The binder covers a surface of a bacterial DegV family protein where helices, loops and the edge of a sheet meet, mixing nonpolar side chains with charged ones and exposed backbone.

Target sequence: MVTIVADTTSSIPVDQADALGIPYIPQIIVFGNETYRDDTEMDSKTFLKRLRESTTLPKTAAPPPALYHPIYEKYTQNGNTIIVLTPSADVSGTFRSAEVAAADFPGRDIRIVDTRTIGSGLASIVLEAHRWAKEGLDADTIIERVKDMSRRERVYFVVDTLEYLYKGGRIGGAKMLVGSLLQVKPILQFKDGRTEPVESQRTKRRAMARLKELVYSDCPRHDGALLTIMHGDAEEEALNLAEEFKNQLGISSVRIYDLPPAILVHAGPGVIAVSYFTEAG

The starting design is a helical minibinder of 94 residues: SKDELEELKKLAEEILEVLEKNNDVQDEKVIDLIEKYFKVLSKFIKKKWDDDDDDDDDDKYFIAKYIVALFDFLFFWASGGDPDFLDRLRKRLE

Here is the predicted structure of the unmutated complex.
């Protein structure tokens, strides 16, 4: 028996992970001296409200290793295997926390995989791996497929505003000359485990047009693409984009996710992100 | 303009130097440098995008590059100051 373990950086709603029986670990959100679990104590909408109101920048912290212990104990009995799928180790300490926890279970079959991604692409990897485990595939085969998905993933996103970084005094209370920054619509990608530039555009319309060009250039024209959209408090725009992708790419399903706090601290409200997987080699 | 890009690079390098010693994005020196970085970036964008000829591909890329550098500073803060992020920021500025 293989059990897939994931965490909230995958953007999978907590109730969906519970319904599927996926053991699911929170990230820790830190506002000054206050800490919150992002599975039960702070959702993305509340996070954005606090972000706008706070005078200090929040932190996100990887789950303490101890949170993995009950899961490792429960799911490695009788020679059973755990595969922990983590966000990129380049942007999150979750991989290390899972490793530290595994060191307390010598002789148990615990495999920890750095997926090199975060957000809805990680959600796609977790859900596929969970399905393969339920189908009875062995751990080595599942990990090989996970690593293949990781290599084929593309993630592009358009940042809507940089205003949140300086309003409310969180970086020195500075008042920026904001006209030009409000007009900037950066297009970024997630590549080799981290954020990389693509280009910036003057308007959201142009930035979204460019993001669509990137997607149309190599997104498979079938549901195997596992195309997903993430957003920061931009649900209506995400729904409209999903409908366009279904029509233009000939796919029947586009899942939409709210961005988790760890991504929202960077990308801000209004962000639209797209994840998909290119054709298998 | 070349002058603003060089100033952005200088400011980013100065932020890295302080963070290597201090490891705290909320330090007054780091905050002051980030504010200067925002000002220069805003000035660069305004100059390029108030002109009617602002569709230069190099400018589009460089604006995105320096926004990503800003995200890396904030991610460094969010991650609790992982030194590996500083090395990546330095490489990006090259």
């Amino acid at each position: 028996m293989v059990t897939i373990v994931a965490d909230t950086t995958s953007s999978i709603p907590v109730d969906q992970a519970d319904a599927l029986g996926i053991p699911y670990i929170p990230q820790i959100i830190v506002f000054g001296n206050e800490t919150y679990r992002d599975d039960t104590e702070m959702d993305s909408k509340t996070f954005l409200k606090r972000l706008r109101e706070s005078t200090t920048l929040p932190k996100t912290a990887a789950p303490p290793p101890a949170l993995y212990h009950p899961i490792y104990e429960k799911y490695t009995q009788n020679g059973n295997t755990i595969i922990v799928l983590t966000p990129s180790a380049d942007v999150s300490g979750t991989f290390r926390s899972a490793e530290v926890a595994a060191a307390d279970f010598p002789g148990r079959d615990i495999r920890i995989v750095d997926t090199r991604t975060i957000g809805s692409g990680l959600a796609s990897i977790v859900l596929e791996a969970h399905r393969w485990a339920k189908e009875g595939l062995d751990a080595d085969t599942i990990i090989e497929r996970v690593k293949d998905m990781s290599r084929r993933e593309r993630v592009y996103f358009v940042v809507d505003t940089l205003e949140y970084l300086y309003k409310g005094g969180r970086i020195g209370g500075a008042k920026m000359l904001v006209g030009s920054l409000l007009q900037v619509k950066p297009i970024l990608q997630f590549k080799d485990g981290r954020t990389e530039p693509v280009e910036s555009q003057r308007t959201k319309r142009r930035a979204m047009a460019r993001l669509k060009e990137l997607v149309y250039s190599d997104c498979p024209r079938h549901d195997g693409a596992l195309l997903t959209i993430m957003h920061g408090d931009a649900e209506e725009e995400a729904l409209n984009l999903a409908e366009e992708f279904k029509n233009q790419l000939g796919i029947s399903s586009v899942r939409i996710y709210d961005l988790p706090p760890a991504i929202l601290v960077h990308a801000g409200p209004g962000v639209i992100a797209v994840s998909y997987f290119t054709e298998a080699g | 303009s070349k002058d603003e890009l060089e100033e952005l690079k200088k400011l980013a390098e100065e932020i890295l130097e302080v963070l290597e010693k201090n490891n705290d994005v909320q330090d007054e020196k780091v905050i002051d440098l980030i504010e200067k970085y925002f000002k220069v970036l805003s000035k660069f964008i305004k100059k390029k995008w108030d002109d009617d000829d602002d569709d230069d591909d190099d400018d589009k890329y460089f604006i995105a590059k320096y926004i990503v550098a800003l995200f890396d500073f904030l991610f460094f803060w969010a991650s609790g100051g992982d030194p590996d992020f500083l090395d990546r920021l330095r490489k990006r500025l090259e």

All structures and binding outcomes here are computed, not measured. Replaced residues always belong to the binder, and the residues they touch belong to the target.

Round 1 puts glutamine in place of Lys65 and methionine in place of Leu70, helix 3 residues that graze Pro197 and Leu165 respectively. The pair is predicted to disfavor binding strongly, so the starting design remains the running best. No reliable binding arrangement emerges, and such light original contacts do not explain why.

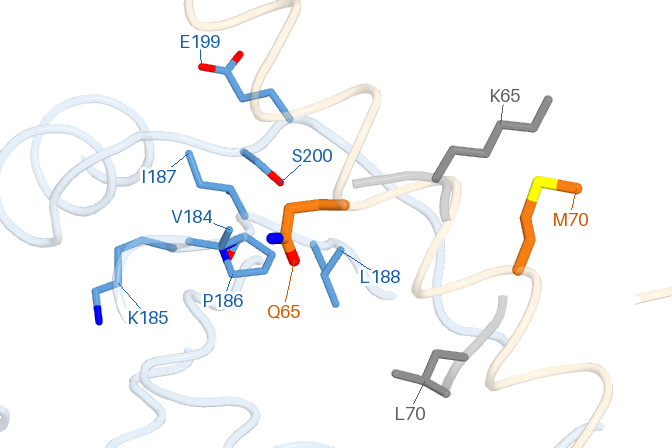
Gln65 and Met70 overlaid on the earlier pose near target Pro186 and Leu188, with old side chains gray, new ones orange and target residues blue. Here and below, any dashes link polar atoms that lie close in one sampled model; only those that persist from model to model count as bonds in the text.

Round 2 tries serine in place of Phe38, proline in place of Ala64 and isoleucine in place of Leu74. Phe38, in helix 2, lies against Tyr166, Met176 and Leu181. In helix 3, Ala64 meets Pro197 and Glu199 and hydrogen-bonds through its backbone to Ser200, while Leu74 touches Leu165. The computed verdict is highly detrimental. The binder cannot be placed with confidence, perhaps because serine abandons a nonpolar patch and proline strains the helix.

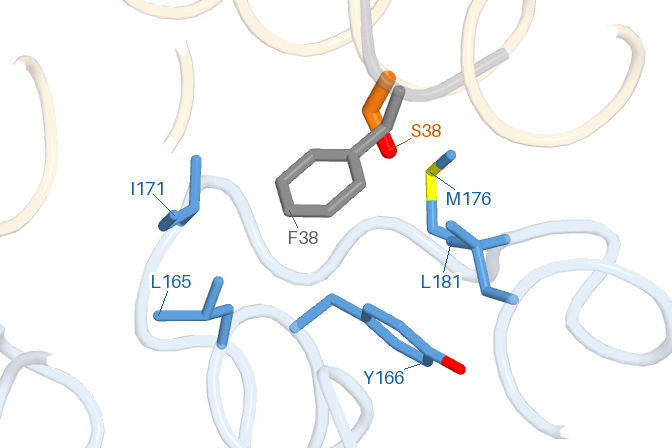
Serine in place of Phe38, overlaid on the earlier pose near target Tyr166 and Leu181.

Round 3 puts aspartate in place of Phe75, which rests on Val91 and His266, and isoleucine in place of Asp84, a helix 4 residue without a steady partner. Modelling suggests a more potent binder, and this becomes the running best. Asp75 only brushes His266, Ile84 brushes Asp90, and binder Ala78 loses its backbone hydrogen bond to Thr60. These contacts hardly explain the gain, though removing a negative charge near target Asp90 may help.

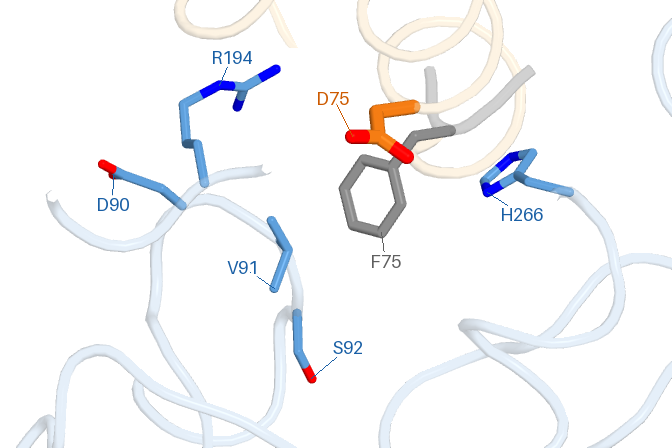
Aspartate in place of Phe75, near target Val91 and His266.

Round 4 tests phenylalanine in place of Ile45, which contacts Ser180 and Val184 from helix 2, and glutamate in place of Trp77, which leans on Lys59 from helix 3. The predicted call is a large loss, with no dependable complex. Glutamate might seem to suit lysine, but the broad tryptophan ring may matter more, or phenylalanine may crowd its site.

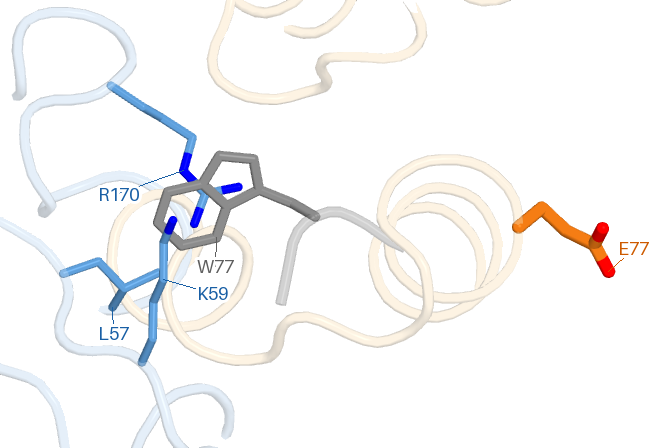
Glutamate in place of Trp77, overlaid on the earlier pose near target Leu57 and Lys59.

Round 5 brings serine in place of Glu35, glutamine in place of Ile63 and phenylalanine in place of Ala64. Glu35 skims Ile171, Ile63 meets Ser200, and Ala64 sits against Pro197 and Glu199. The mutant is expected to bind far less avidly than the running best. Its placement is uncertain; a ring probably cannot fit where alanine approaches the target strand so closely.

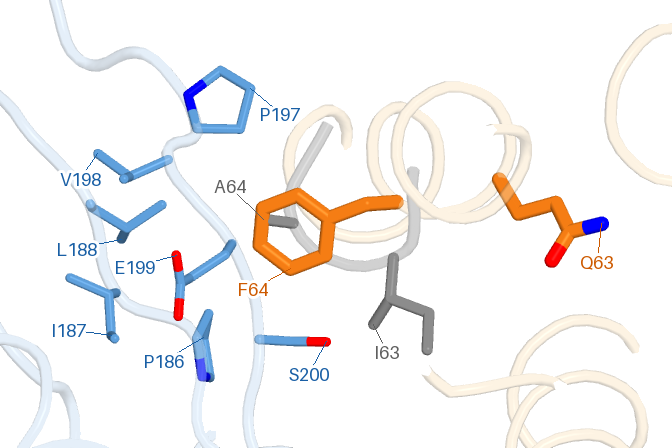
The Phe64 and Gln63 replacements, beside target Pro197, Glu199 and Ser200.

Round 6 puts tyrosine in place of both Leu41, which touches Leu181, and Phe71, which reaches from helix 3 to Leu165, Leu188 and His266. In the prediction, this heavily disfavors binding. No convincing complex forms, plausibly because both replacements push extra bulk and a hydroxyl into largely nonpolar surroundings.

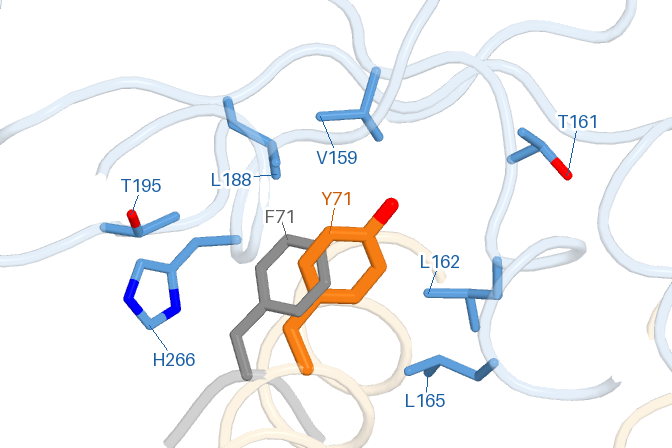
Tyrosine in place of Phe71, among target Leu165, Leu188 and His266.

Round 7 combines isoleucine in place of Phe38, currently against Leu181, with proline in place of Ala64, beside the target strand. The modelled verdict is detrimental. Ile38 touches Leu177 instead. Pro64 keeps alanine's packing, but the backbone hydrogen bonds from binder positions 60 and 64 to Ser200 disappear. Proline lacks an amide hydrogen, which likely contributes.

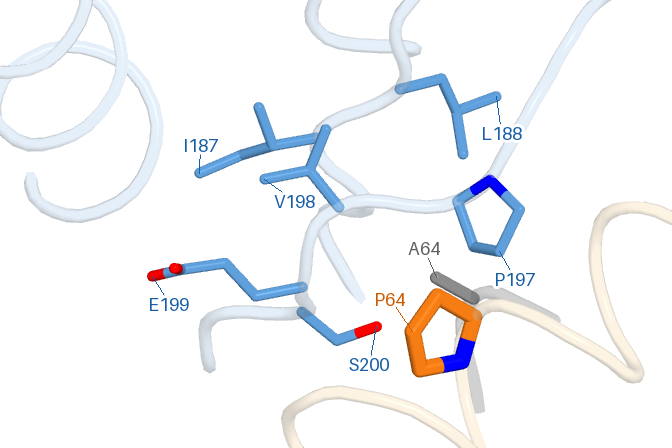
Proline in place of Ala64, near target Pro197 and Ser200.

Round 8 tries aspartate in place of Trp49, which spans Gln183, Gln201 and Arg202 from helix 2, and glutamate in place of Trp77, the neighbor of Lys59. The binder is predicted to be much less potent and finds no settled position. Nearby positive charges apparently cannot make acids adequate substitutes for both rings.

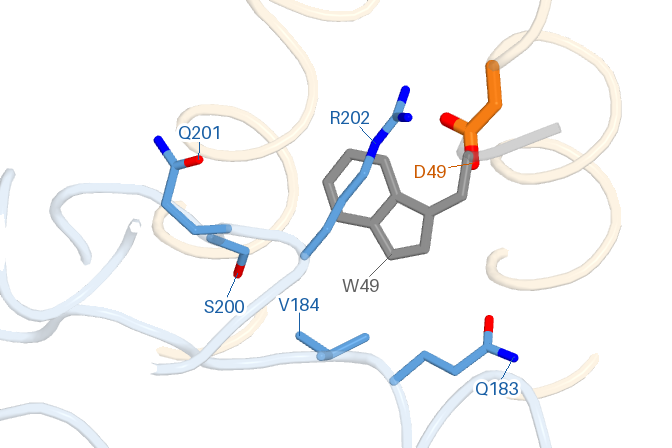
Aspartate in place of Trp49, overlaid on the earlier pose near target Gln183 and Arg202.

Round 9 puts histidine in place of Phe38, methionine in place of Phe85 and alanine in place of Arg92. The phenylalanines contact Leu181 and Val91 respectively. Arg92, in helix 4, lies near Arg194, hydrogen-bonds to the Thr195 backbone and forms a salt bridge with Glu196. The computed call is a large loss. The binder shifts, His38 just reaches Leu177, and positions 85 and 92 lose steady contact, suggesting that several anchors weaken together.

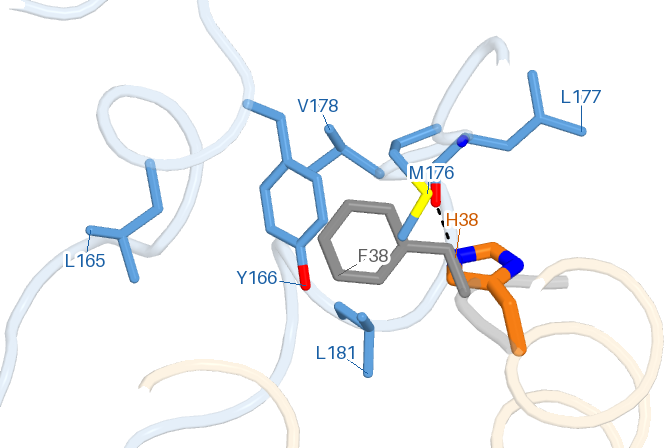
Histidine in place of Phe38, near target Leu177 and Leu181.

Round 10 tests methionine in place of Ile31, aspartate in place of Ser42 and methionine in place of Phe71. In helix 2, Ile31 grazes Arg170 and the Ser42 backbone hydrogen-bonds to Ser180; Phe71 meets Leu165, Leu188 and His266. Together they are predicted to favor binding, and all are carried forward. Met31 settles against Gly169 and Arg170, Asp42 touches Val178 and hydrogen-bonds to the backbone of Ser180 and Leu181, and Met71 keeps both leucines. Aspartate suits the exposed amides where a helix begins, which may supply part of the gain.

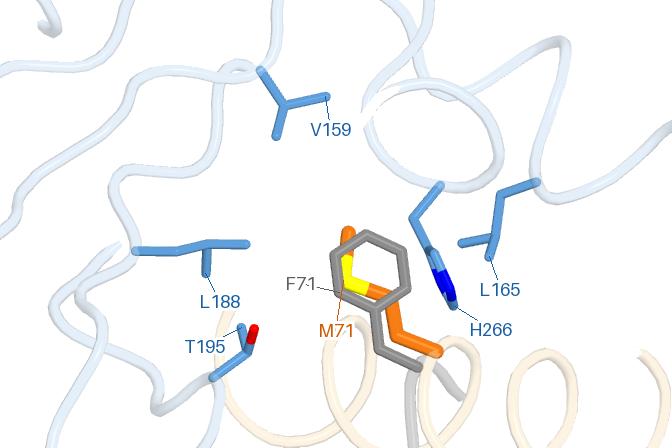
Methionine in place of Phe71, near target Leu165 and Leu188.

Round 11 brings leucine in place of Asp32, aspartate in place of Lys65 and glutamate in place of Arg92. Asp32 and Arg92 form salt bridges with Arg170 and Glu196 respectively, and Lys65 rests on Pro197. This mutant is expected to bind much less avidly. No trustworthy pose results, probably because both bridges go and Glu92 would face a like charge.

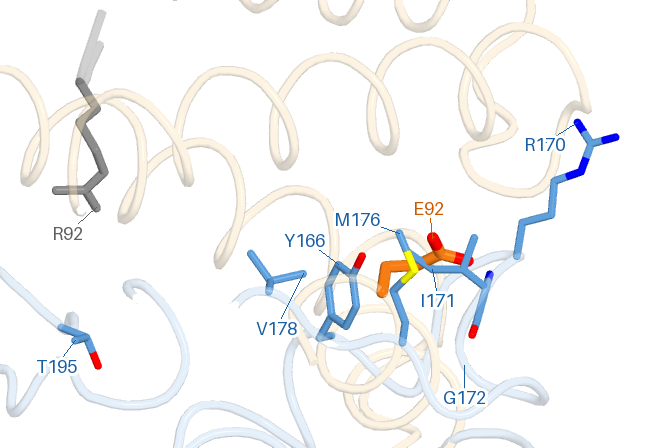
Glutamate in place of Arg92, overlaid on the earlier pose, with target Thr195 and Arg170 drawn.

Round 12 puts asparagine in place of Lys60, which pairs backbone to backbone with Ser200, and alanine in place of Leu74, which touches Leu57 and Leu165. These helix 3 replacements are modelled as making the binder more potent, and both join the running best. Asn60 keeps the pairing and adds a backbone hydrogen bond to Ser200, while Ala74 only skims Leu165, Arg170 and Ile171. The smaller side chain may let the helix seat better.

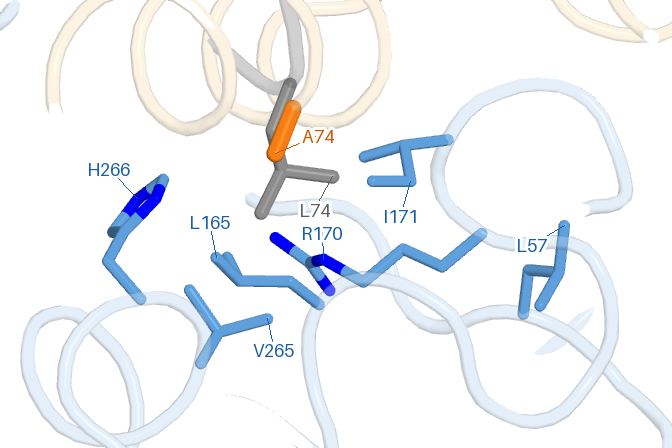
Alanine in place of Leu74, near target Leu57, Leu165 and Ile171.

Round 13 tries phenylalanine in place of Trp49, lysine in place of Tyr61 and serine in place of Arg92. Trp49 covers Ser180, Gln183, Val184 and Arg202, Tyr61 lies on Pro197, and Arg92 pairs with Glu196. The predicted verdict is severely detrimental. Phe49 retains most of its partners, but Lys61 merely brushes Val198 and Glu199, and Ser92 has no steady contact. Losing the ring on proline and the salt bridge seems the likelier cause.

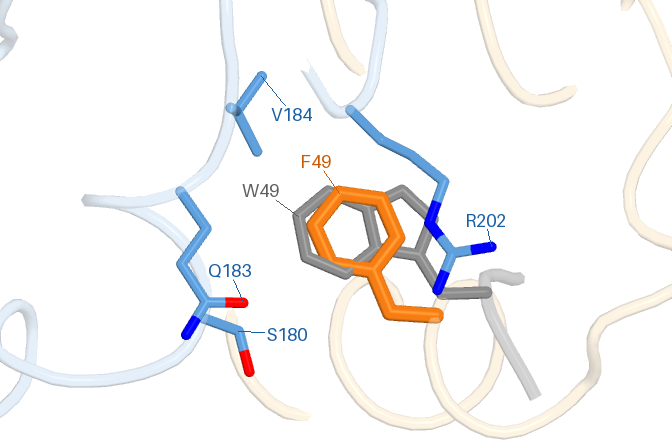
Phenylalanine in place of Trp49, near target Gln183, Val184 and Arg202.

Round 14 tests glycine in place of Asn23, leucine in place of Phe44 and asparagine in place of Arg88. The first two, in a loop and helix 2, lack steady partners; Arg88 hydrogen-bonds to the Asp90 backbone from helix 4. The computed call is a gain, and all three are kept. Asn88 preserves that bond and lies against Arg194. Removing a positive charge beside this target arginine may help, though the other replacements could act through the binder's fold.

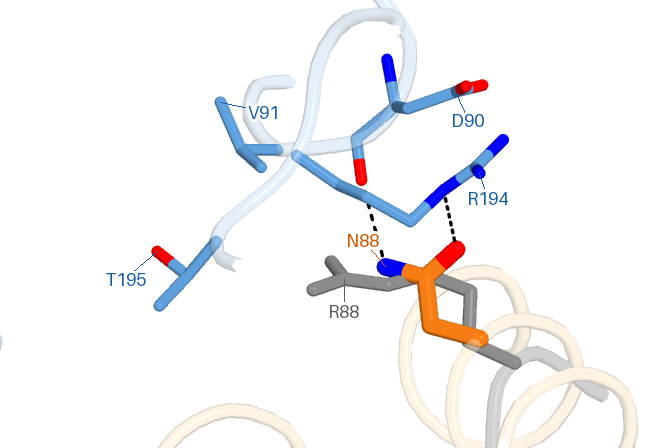
Asparagine in place of Arg88, near target Asp90 and Arg194.

Round 15 brings glutamine in place of Leu19, aspartate in place of Lys46 and serine in place of Arg92. Leu19, in helix 1, has no regular partner, Lys46 grazes Ser180, and Arg92 holds Thr195 and Glu196. The mutant is expected to bind less avidly than the running best. Asp46 gains a hydrogen bond to Ser180 while binder Asp42 loses bonds to it, and Ser92 scarcely reaches Arg194. The missing salt bridge is again a suspect.

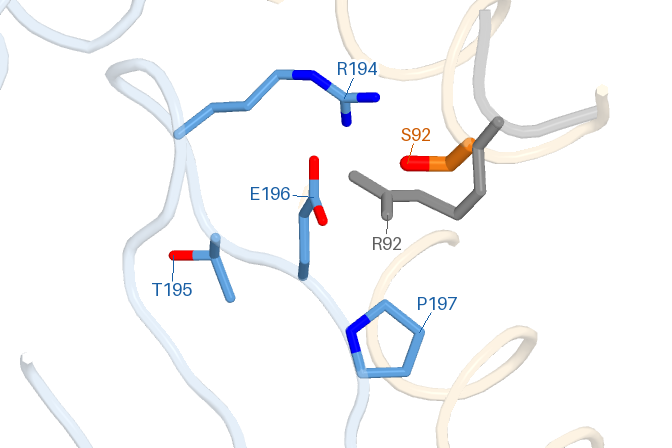
Serine in place of Arg92, near target Arg194, Thr195 and Glu196.

Round 16 puts glutamine in place of Phe38, which contacts Tyr166, Ile171 and Leu181, and arginine in place of Met71, which meets Leu165 and Leu188. The pair is predicted to disfavor binding. Gln38 touches Met176 and Leu181, and Arg71 trades the leucines for a hydrogen bond to the His266 backbone, probably poor compensation for lost nonpolar packing.

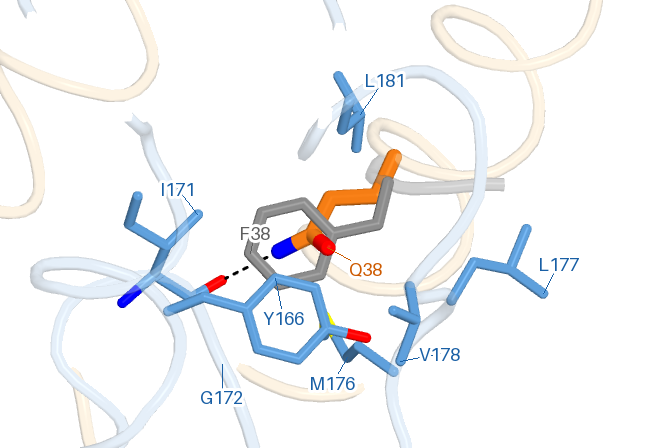
Glutamine in place of Phe38, near target Tyr166, Met176 and Leu181.

The best design overall comes from round 14 and includes the replacements of rounds 3, 10 and 12. It is predicted to bind far better than the start, with a confidently modelled interface.

Final sequence: SKDELEELKKLAEEILEVLEKNGDVQDEKVMDLIEKYFKVLDKLIKKKWDDDDDDDDDDNYFIAKYIVALMDFADFWASGGDPIFLDNLRKRLE

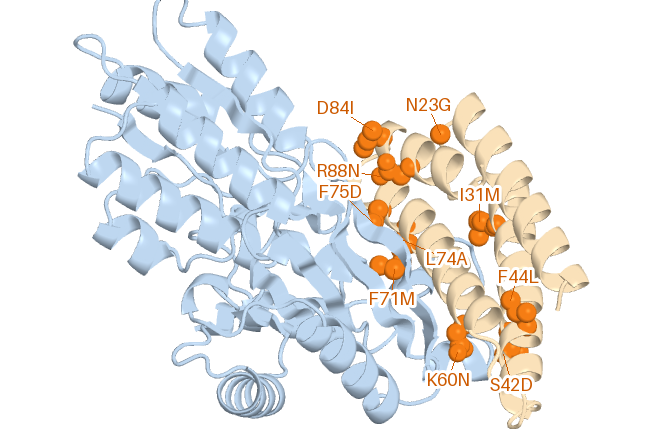
The whole final complex, with the target pale blue, the binder pale orange and side chains that differ from the start as orange spheres.

Since replacements always come in groups, lessons about single positions are inferences. The predictions favor a nonpolar center on binder helices 2 and 3: Phe38 and Leu41 against target Leu181, Ile45 and Ile67 against Val184, and Val68 and Met71 against Leu188. Along the target strand, they favor a small Ala64, an aromatic Tyr61 on Pro197, and backbone pairing between position 60 and Ser200. Binder Trp49 and Trp77 supply broad rings at the flanks, while positions 74 and 75 do not need large nonpolar side chains.

Around this center, the predictions favor binder Asp42 bonding to target Ser180, neutral residues at 84 and 88 near target Asp90 and Arg194, and binder Arg92 paired with target Glu196. They argue against proline or bulk at 64, losing the phenyl ring at 38, tyrosine or arginine at 71, acids in place of the two tryptophans, and removing the positive charge at 92.